# Reading an antibody interface on a DsrE family protein

The starting design is an antibody Fv modelled against a DsrE family protein from an unclassified Caldivirga. Every structure and binding verdict here is a computed prediction, with no experiment behind it.

Target: MVKVLFLIMSGDQKMDLALRMAAASVANKRFDDLKVIFFGPSQERLLNLQGQAKEDFDMLLKSGNVDSACVNYAKGKGIDSSLLKLKLDLKPAGDRLAYYVNNGYQVLTF

Starting design: VH: QVQLVQSGAEVKKPGASVKVSCKASGYTFTGDYMHWVRQAPGQRPEWMGWISTSSDETKYSQKFQDRVNLTRDTSASTVFMELINLRFEDTAIYYCIRDTPDHPWGQGTLVTVSS VL: EIVLTQSPLSLPVTLGQPASISCRSSQDSDDEKEVYFMNWFQQRPGQSPRRLIYKDDIRVSGVPDRFSGSGSGTDFTLRISRVEAEDIGVYYCMQSSIDSQTFGQGTRLEIK

Binder residues carry H: for the heavy chain or L: for the light, and target residues have no prefix. Numbering is sequential along each chain, not by an antibody scheme.

The heavy chain sits against a target helix. H:Gly31 and H:Asp32 engage Arg96, H:Arg98 hydrogen-bonds to Tyr99, and H:Thr28 meets Tyr99 and Asn103. The light chain covers another helix and the loop after it, with L:Val35 against Ser81, Leu84 and Lys85, and L:Phe37, L:Lys55 and L:Asp57 around Lys87.

Each variant is built on, and compared with, the best design so far, called the incumbent.

## The loops of both chains

H:Asp102Glu lengthens a CDR-H3 acid that has no lasting contact with the target. Predicted affinity is maintained. The glutamate finds no partner either, which probably explains why its extra reach makes little difference.

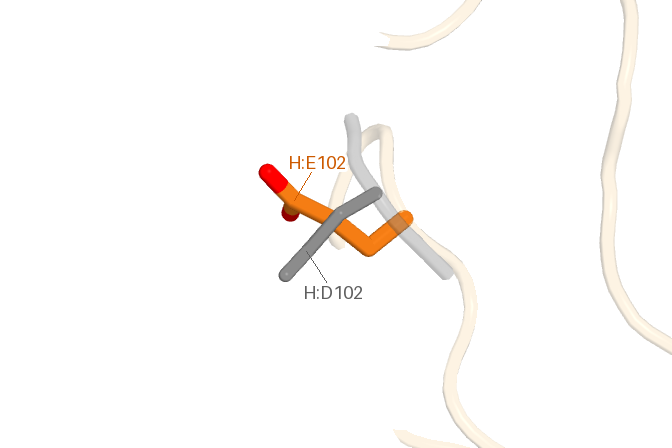
H:Asp102Glu, with no target residue near enough to draw; close-ups show old side chains in gray, new ones in orange and target residues in blue. Dashes in these pictures mark polar contacts in a single prediction; the text counts only contacts that most of the models share.

H:Tyr27Asn and L:Lys55Gln come together. The CDR-H1 tyrosine has no stable target contact, while the CDR-L2 lysine lies against Lys87, shares backbone hydrogen bonds with it and forms a salt bridge to Asp89. My read of the prediction is a large loss in affinity. The variant cannot be placed reliably on the target. Neutral glutamine cannot keep the salt bridge, a plausible cause, though the tyrosine swap may contribute.

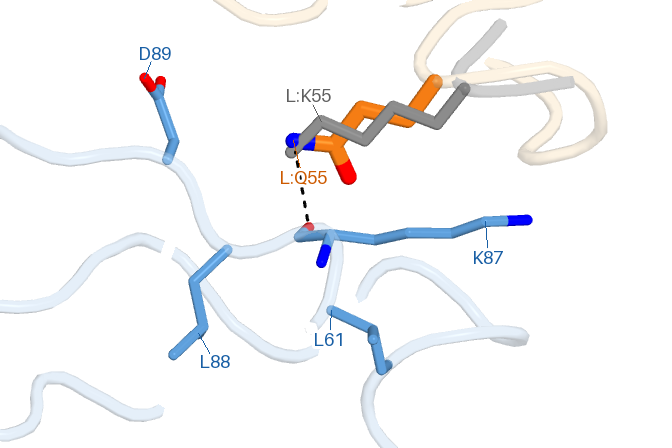
L:Lys55Gln with target Leu61, Lys87, Leu88 and Asp89.

L:Glu32Trp puts a large aromatic in place of a CDR-L1 acid that does not engage the target. Against the incumbent, its modelled binding is judged about equivalent. The tryptophan only grazes Ser81, apparently burying too little surface to matter.

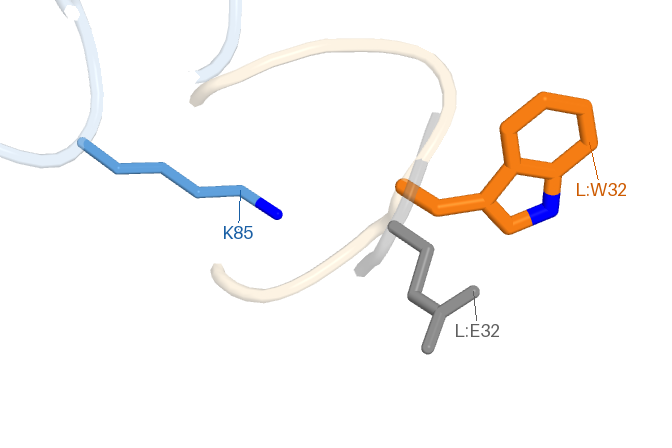
L:Glu32Trp with target Lys85.

L:Val35Thr alters the CDR-L1 residue resting on Ser81, Leu84 and Lys85, while L:Asp57Arg replaces the CDR-L2 acid paired with Lys87. The change badly hurts predicted binding. No trustworthy bound arrangement emerges. Arginine would set a positive charge beside the lysine, and threonine a hydroxyl against a leucine, so either could be responsible.

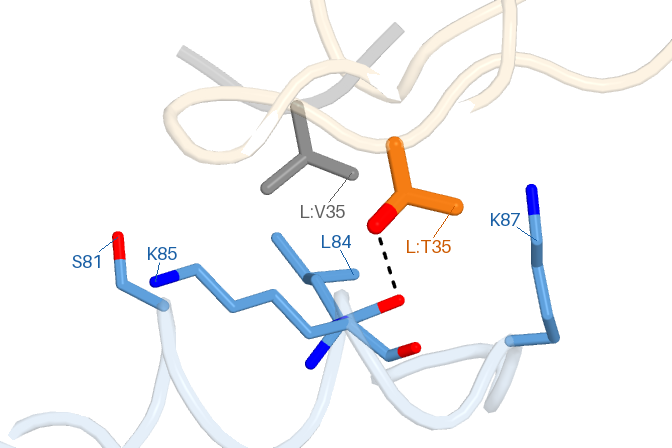
L:Val35Thr with target Ser81, Leu84, Lys85 and Lys87.

H:Gly31Pro is paired with H:Arg98Gln. The CDR-H1 glycine hydrogen-bonds through its backbone to Arg96, and the CDR-H3 arginine hydrogen-bonds to Tyr99. What they produce is weaker predicted binding. Proline leans on Asp95, but both hydrogen bonds vanish, along with the H:Asp32 salt bridge to Arg96. Proline may constrain the loop and glutamine may be too short; their effects cannot be separated here.

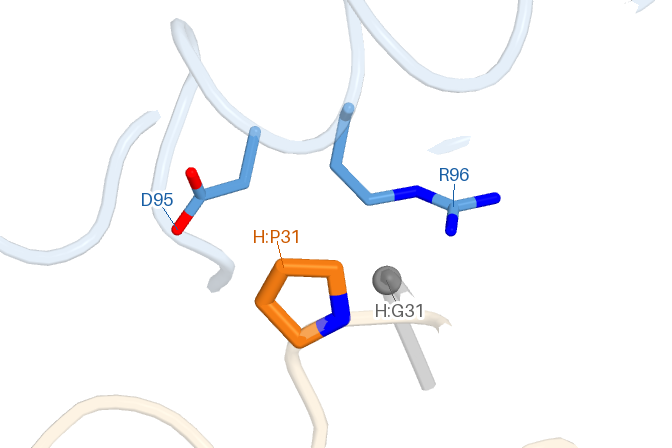
H:Gly31Pro with target Asp95 and Arg96.

## Around the light-chain loops

L:Ile58Phe enlarges a CDR-L2 residue that only brushes Lys62 and Lys87. Predicted affinity improves, and this variant becomes the incumbent. The ring settles against Leu61, Lys62 and Lys87. Lysine has a long hydrocarbon stem beneath its charged tip, so these residues likely offer a greasy surface that phenylalanine covers better than isoleucine.

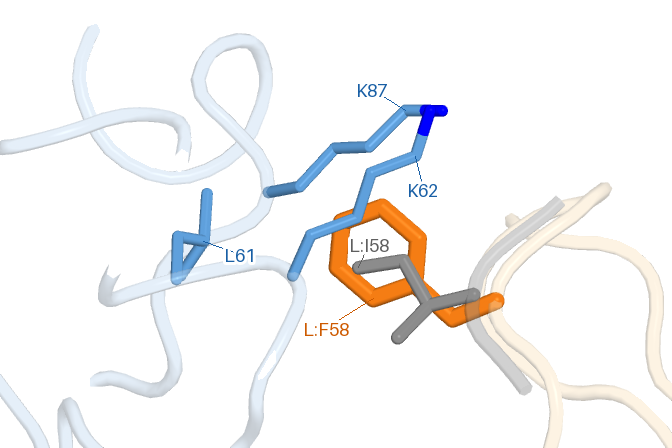
L:Ile58Phe with target Leu61, Lys62 and Lys87.

L:Asp31Asn removes a CDR-L1 charge in glancing contact with Lys85. The model suggests no real difference in affinity. Asparagine is just as marginal, so the charge was probably doing little. A distant contact between H:Ser54 and Asp95 also drops out, without evident cost.

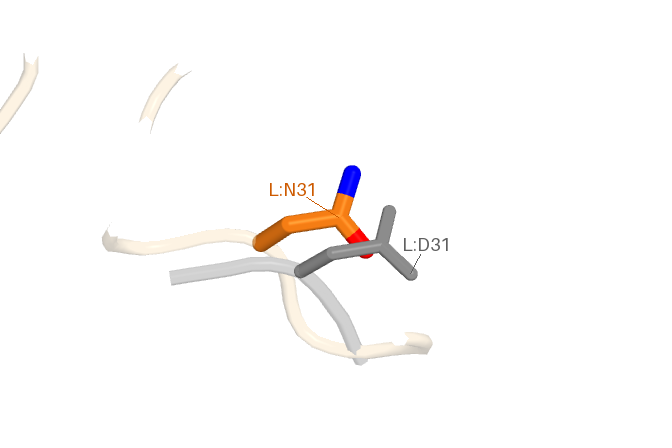
L:Asp31Asn, with no target residue near enough to draw.

L:Ser100Leu adds hydrophobic bulk in CDR-L3, where the serine makes no regular target contact. Its computed binding is judged about equal to the incumbent's. Leucine stays clear of the target too, presumably with nothing there to bury against. Neither this swap nor the preceding one is kept.

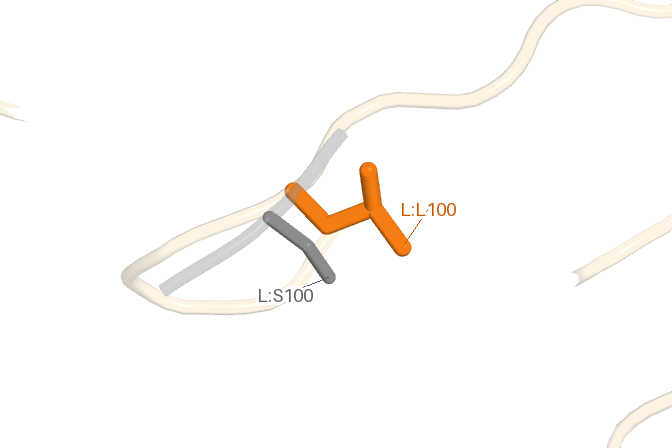
L:Ser100Leu, with no target residue near enough to draw.

## CDR-H1 and the two ends of the site

H:Thr28Arg is combined with L:Asp57Arg. The threonine rests on Tyr99 and hydrogen-bonds to Asn103, and the aspartate pairs with Lys87. This change severely hurts predicted binding. Again the model finds no dependable placement. The recurring L:Asp57Arg makes charge repulsion a suspect, but it is never tested alone, and a long arginine could also crowd the threonine's site.

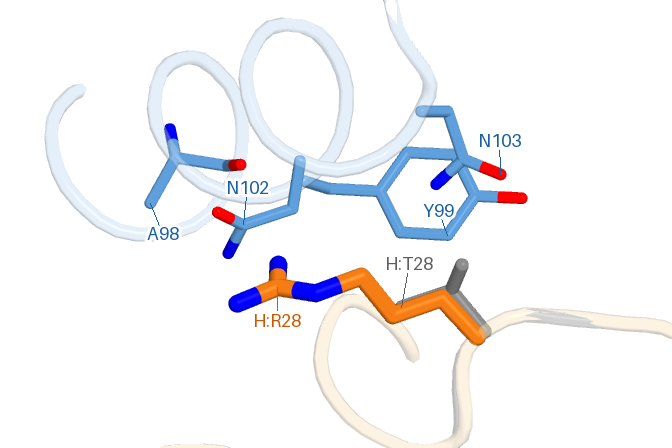
H:Thr28Arg, laid onto the earlier design's pose, with target Ala98, Tyr99, Asn102 and Asn103.

H:Met34Phe changes a CDR-H1 residue with no persistent target contact. It produces tighter predicted binding and is carried forward. Phenylalanine does not engage the target either, but its neighbours shift. H:Tyr27 now lies against Tyr99, while H:Thr28 trades its earlier contacts for hydrogen bonds to the Asn102 backbone and, through its own backbone, to Asn103. The ring may reposition the loop from underneath.

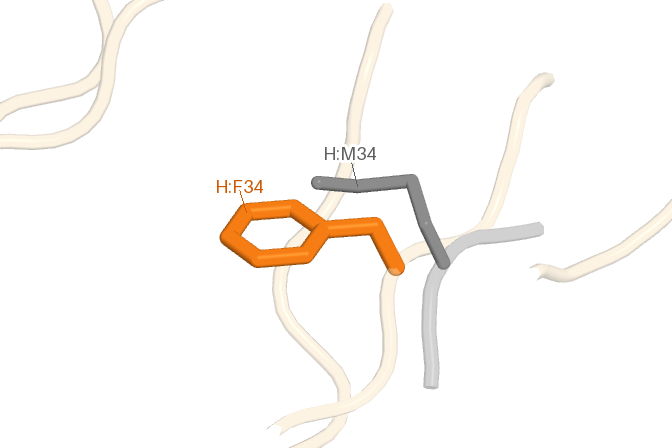
H:Met34Phe, with no target residue near enough to draw.

H:Thr30Ile and H:Tyr33Trp follow in the same loop, where the threonine contacts Asn102 and the tyrosine Lys91. Predicted affinity improves, and both swaps join the incumbent. Isoleucine only skims Tyr99, whereas tryptophan spreads across Lys91, Pro92 and Arg96. A broad indole suits a proline ring and the stems of basic residues, making it the likelier contributor, though neither swap is isolated.

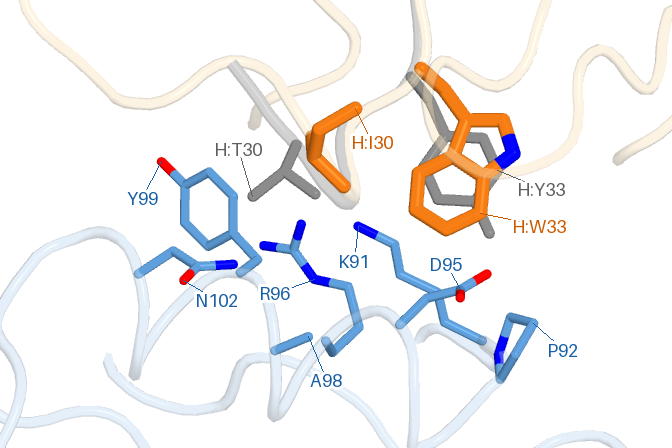
H:Tyr33Trp and H:Thr30Ile with target residues including Lys91, Pro92, Arg96, Tyr99 and Asn102.

## CDR-L2 at Lys87

L:Asp57Tyr replaces the acid salt-bridged to Lys87 with an aromatic. My read of the model is a loss in affinity. Tyrosine lies against the lysine, and neighbouring L:Asp56 picks up a salt bridge to it. Neither seems to compensate, suggesting that the placement of the negative charge matters.

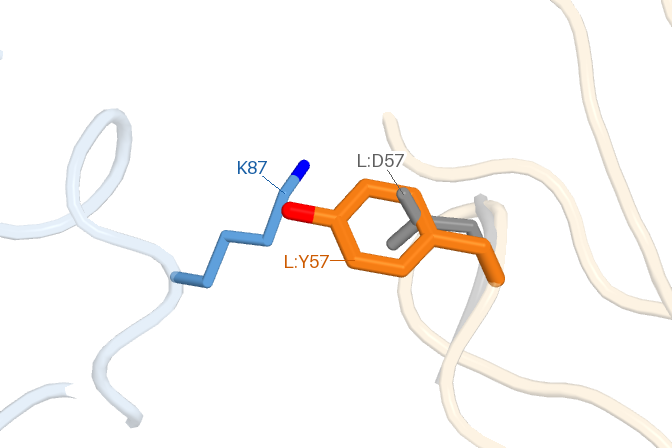
L:Asp57Tyr with target Lys87.

L:Asp57Ile removes the same acid, while L:Phe58Trp enlarges the ring covering Leu61, Lys62 and Lys87. Against the incumbent, predicted binding is judged far worse. Isoleucine does not hold the target, and tryptophan keeps Leu61 and Lys87 but loses Lys62. L:Asp56 again takes up the lysine. The missing acid probably explains part of the drop, and a poorer ring fit may add to it.

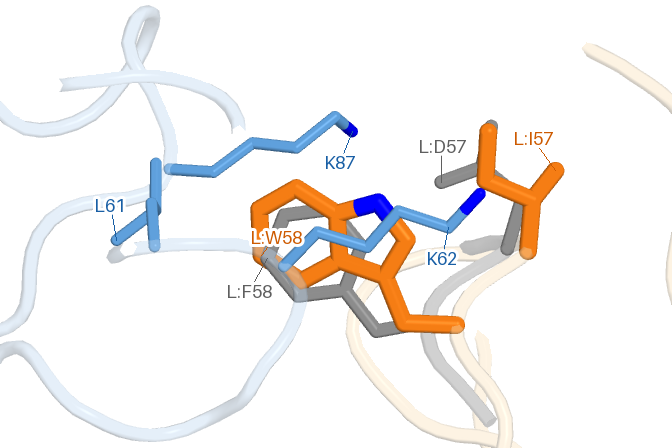
L:Phe58Trp and L:Asp57Ile with target Leu61, Lys62 and Lys87.

L:Asp56Glu extends an acid that, in the incumbent, sits at the fringe of Lys87. The change is roughly neutral for predicted binding and is not adopted. Glutamate does form a salt bridge with the lysine. With L:Asp57 already paired there, another acid may add little.

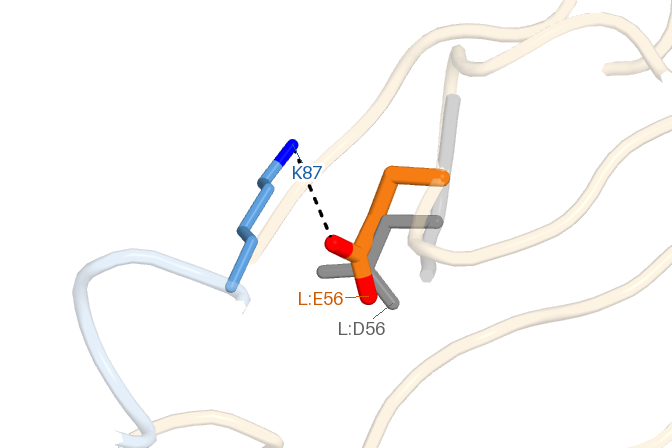
L:Asp56Glu with target Lys87.

## The heavy chain at Arg96 and Tyr99

H:Asp32Gly strips away a CDR-H1 side chain that by now only lightly contacts Arg96. What it produces is much weaker predicted binding. Glycine makes no lasting contact, and although H:Ser54 gains a hydrogen bond to Asp95, H:Thr28 loses its bond to Asn102, H:Trp33 leaves Arg96 and H:Arg98 releases Tyr99. Such widespread losses suggest that the aspartate organizes the loop, which flexible glycine cannot do.

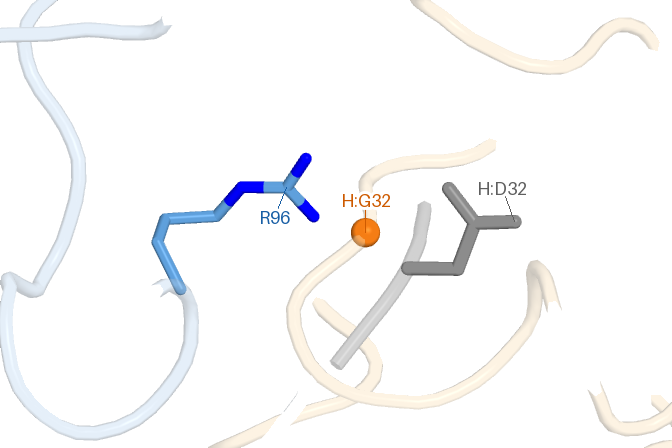
H:Asp32Gly with target Arg96.

H:Arg98Ile replaces the CDR-H3 hydrogen-bond partner of Tyr99. Predicted affinity worsens. Isoleucine does not engage the target, H:Thr28 loses its bonds to Asn102 and Asn103, and H:Trp33 slips off Arg96. New contacts, from H:Thr28 to Tyr99 and from H:Ile30 and H:Ser54 to Asp95, apparently fall short. As glutamine also misses Tyr99, arginine's reach seems important alongside its polar tip.

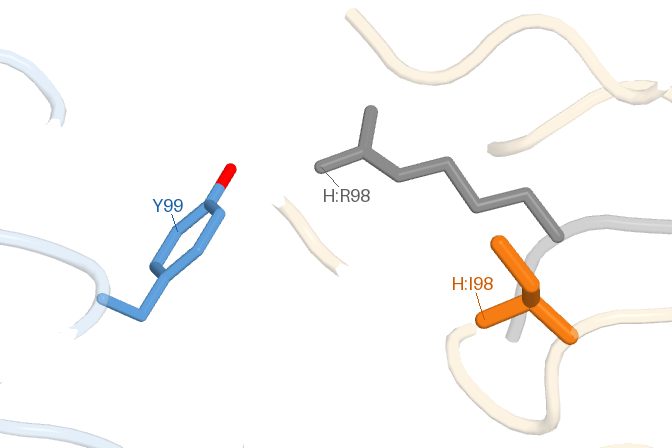
H:Arg98Ile with target Tyr99.

H:Tyr27Gln comes with H:Ile30Met. The tyrosine rests against Tyr99, which the isoleucine just brushes. The modelled result is a loss in affinity. Glutamine hydrogen-bonds to Tyr99, and methionine stays peripheral. An exposed hydrogen bond may be a poor trade for contact between aromatic rings, though the methionine cannot be excluded as a cause.

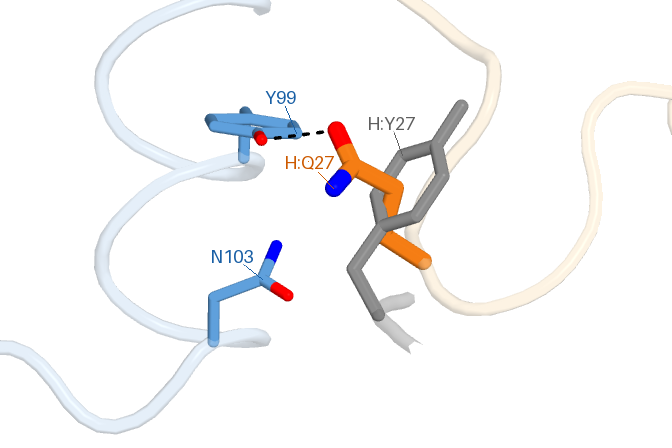
H:Tyr27Gln with target Tyr99 and Asn103.

## CDR-L2 at Leu61 and Lys62

L:Phe58Asn puts a small polar residue where the ring covers Leu61, Lys62 and Lys87. Its predicted binding is judged far worse than the incumbent's. Asparagine makes only faint contact with these residues, supporting the inference that this patch rewards nonpolar coverage.

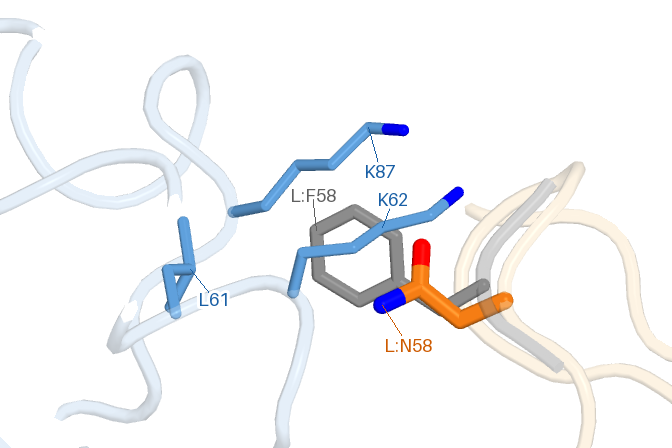
L:Phe58Asn with target Leu61, Lys62 and Lys87.

## The whole interface

The best design carries L:Ile58Phe, H:Met34Phe, H:Thr30Ile and H:Tyr33Trp. Its predicted binding is far better than the starting design's, and its interface is modelled with confidence.

Final design: VH: QVQLVQSGAEVKKPGASVKVSCKASGYTFIGDWFHWVRQAPGQRPEWMGWISTSSDETKYSQKFQDRVNLTRDTSASTVFMELINLRFEDTAIYYCIRDTPDHPWGQGTLVTVSS VL: EIVLTQSPLSLPVTLGQPASISCRSSQDSDDEKEVYFMNWFQQRPGQSPRRLIYKDDFRVSGVPDRFSGSGSGTDFTLRISRVEAEDIGVYYCMQSSIDSQTFGQGTRLEIK

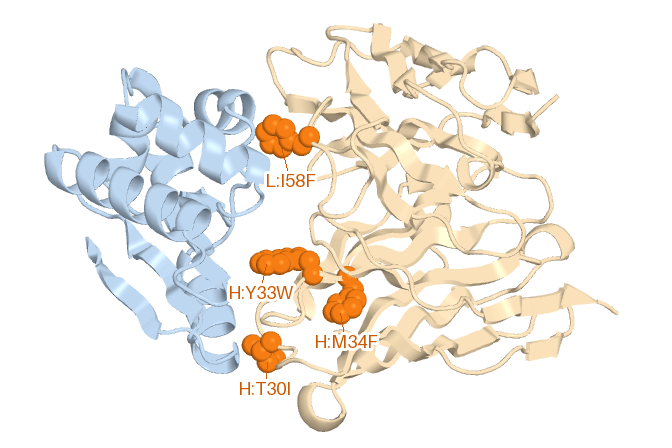
The final complex, with the target pale blue, the binder pale orange and side chains that differ from the start as orange spheres.

On the light chain, the predictions favor surrounding Lys87 with an acid at L:57, aromatic contact from L:Phe37, and phenylalanine at L:58, which also covers Leu61 and Lys62. L:Lys55 bonds to the target backbone and pairs with Asp89, while L:Val35 supplies nonpolar contact with Leu84 and Lys85. Both are worth retaining, although each was changed only alongside another swap.

On the heavy chain, they favor an aromatic at H:27 and the long hydrogen-bond donor H:Arg98 against Tyr99, a compact threonine at H:28 beside Asn102 and Asn103, and a broad ring at H:33 across Lys91, Pro92 and Arg96. H:Gly31 offers its backbone to Arg96. H:Asp32 and H:Phe34 appear to support the loop despite little or no direct contact.

The predictions argue against removing the acid at L:57, putting a small polar residue at L:58, introducing glycine at H:32 or shortening H:Arg98. Extra bulk at the light chain's fringe, or another acid reaching for the already paired Lys87, is expected to gain little.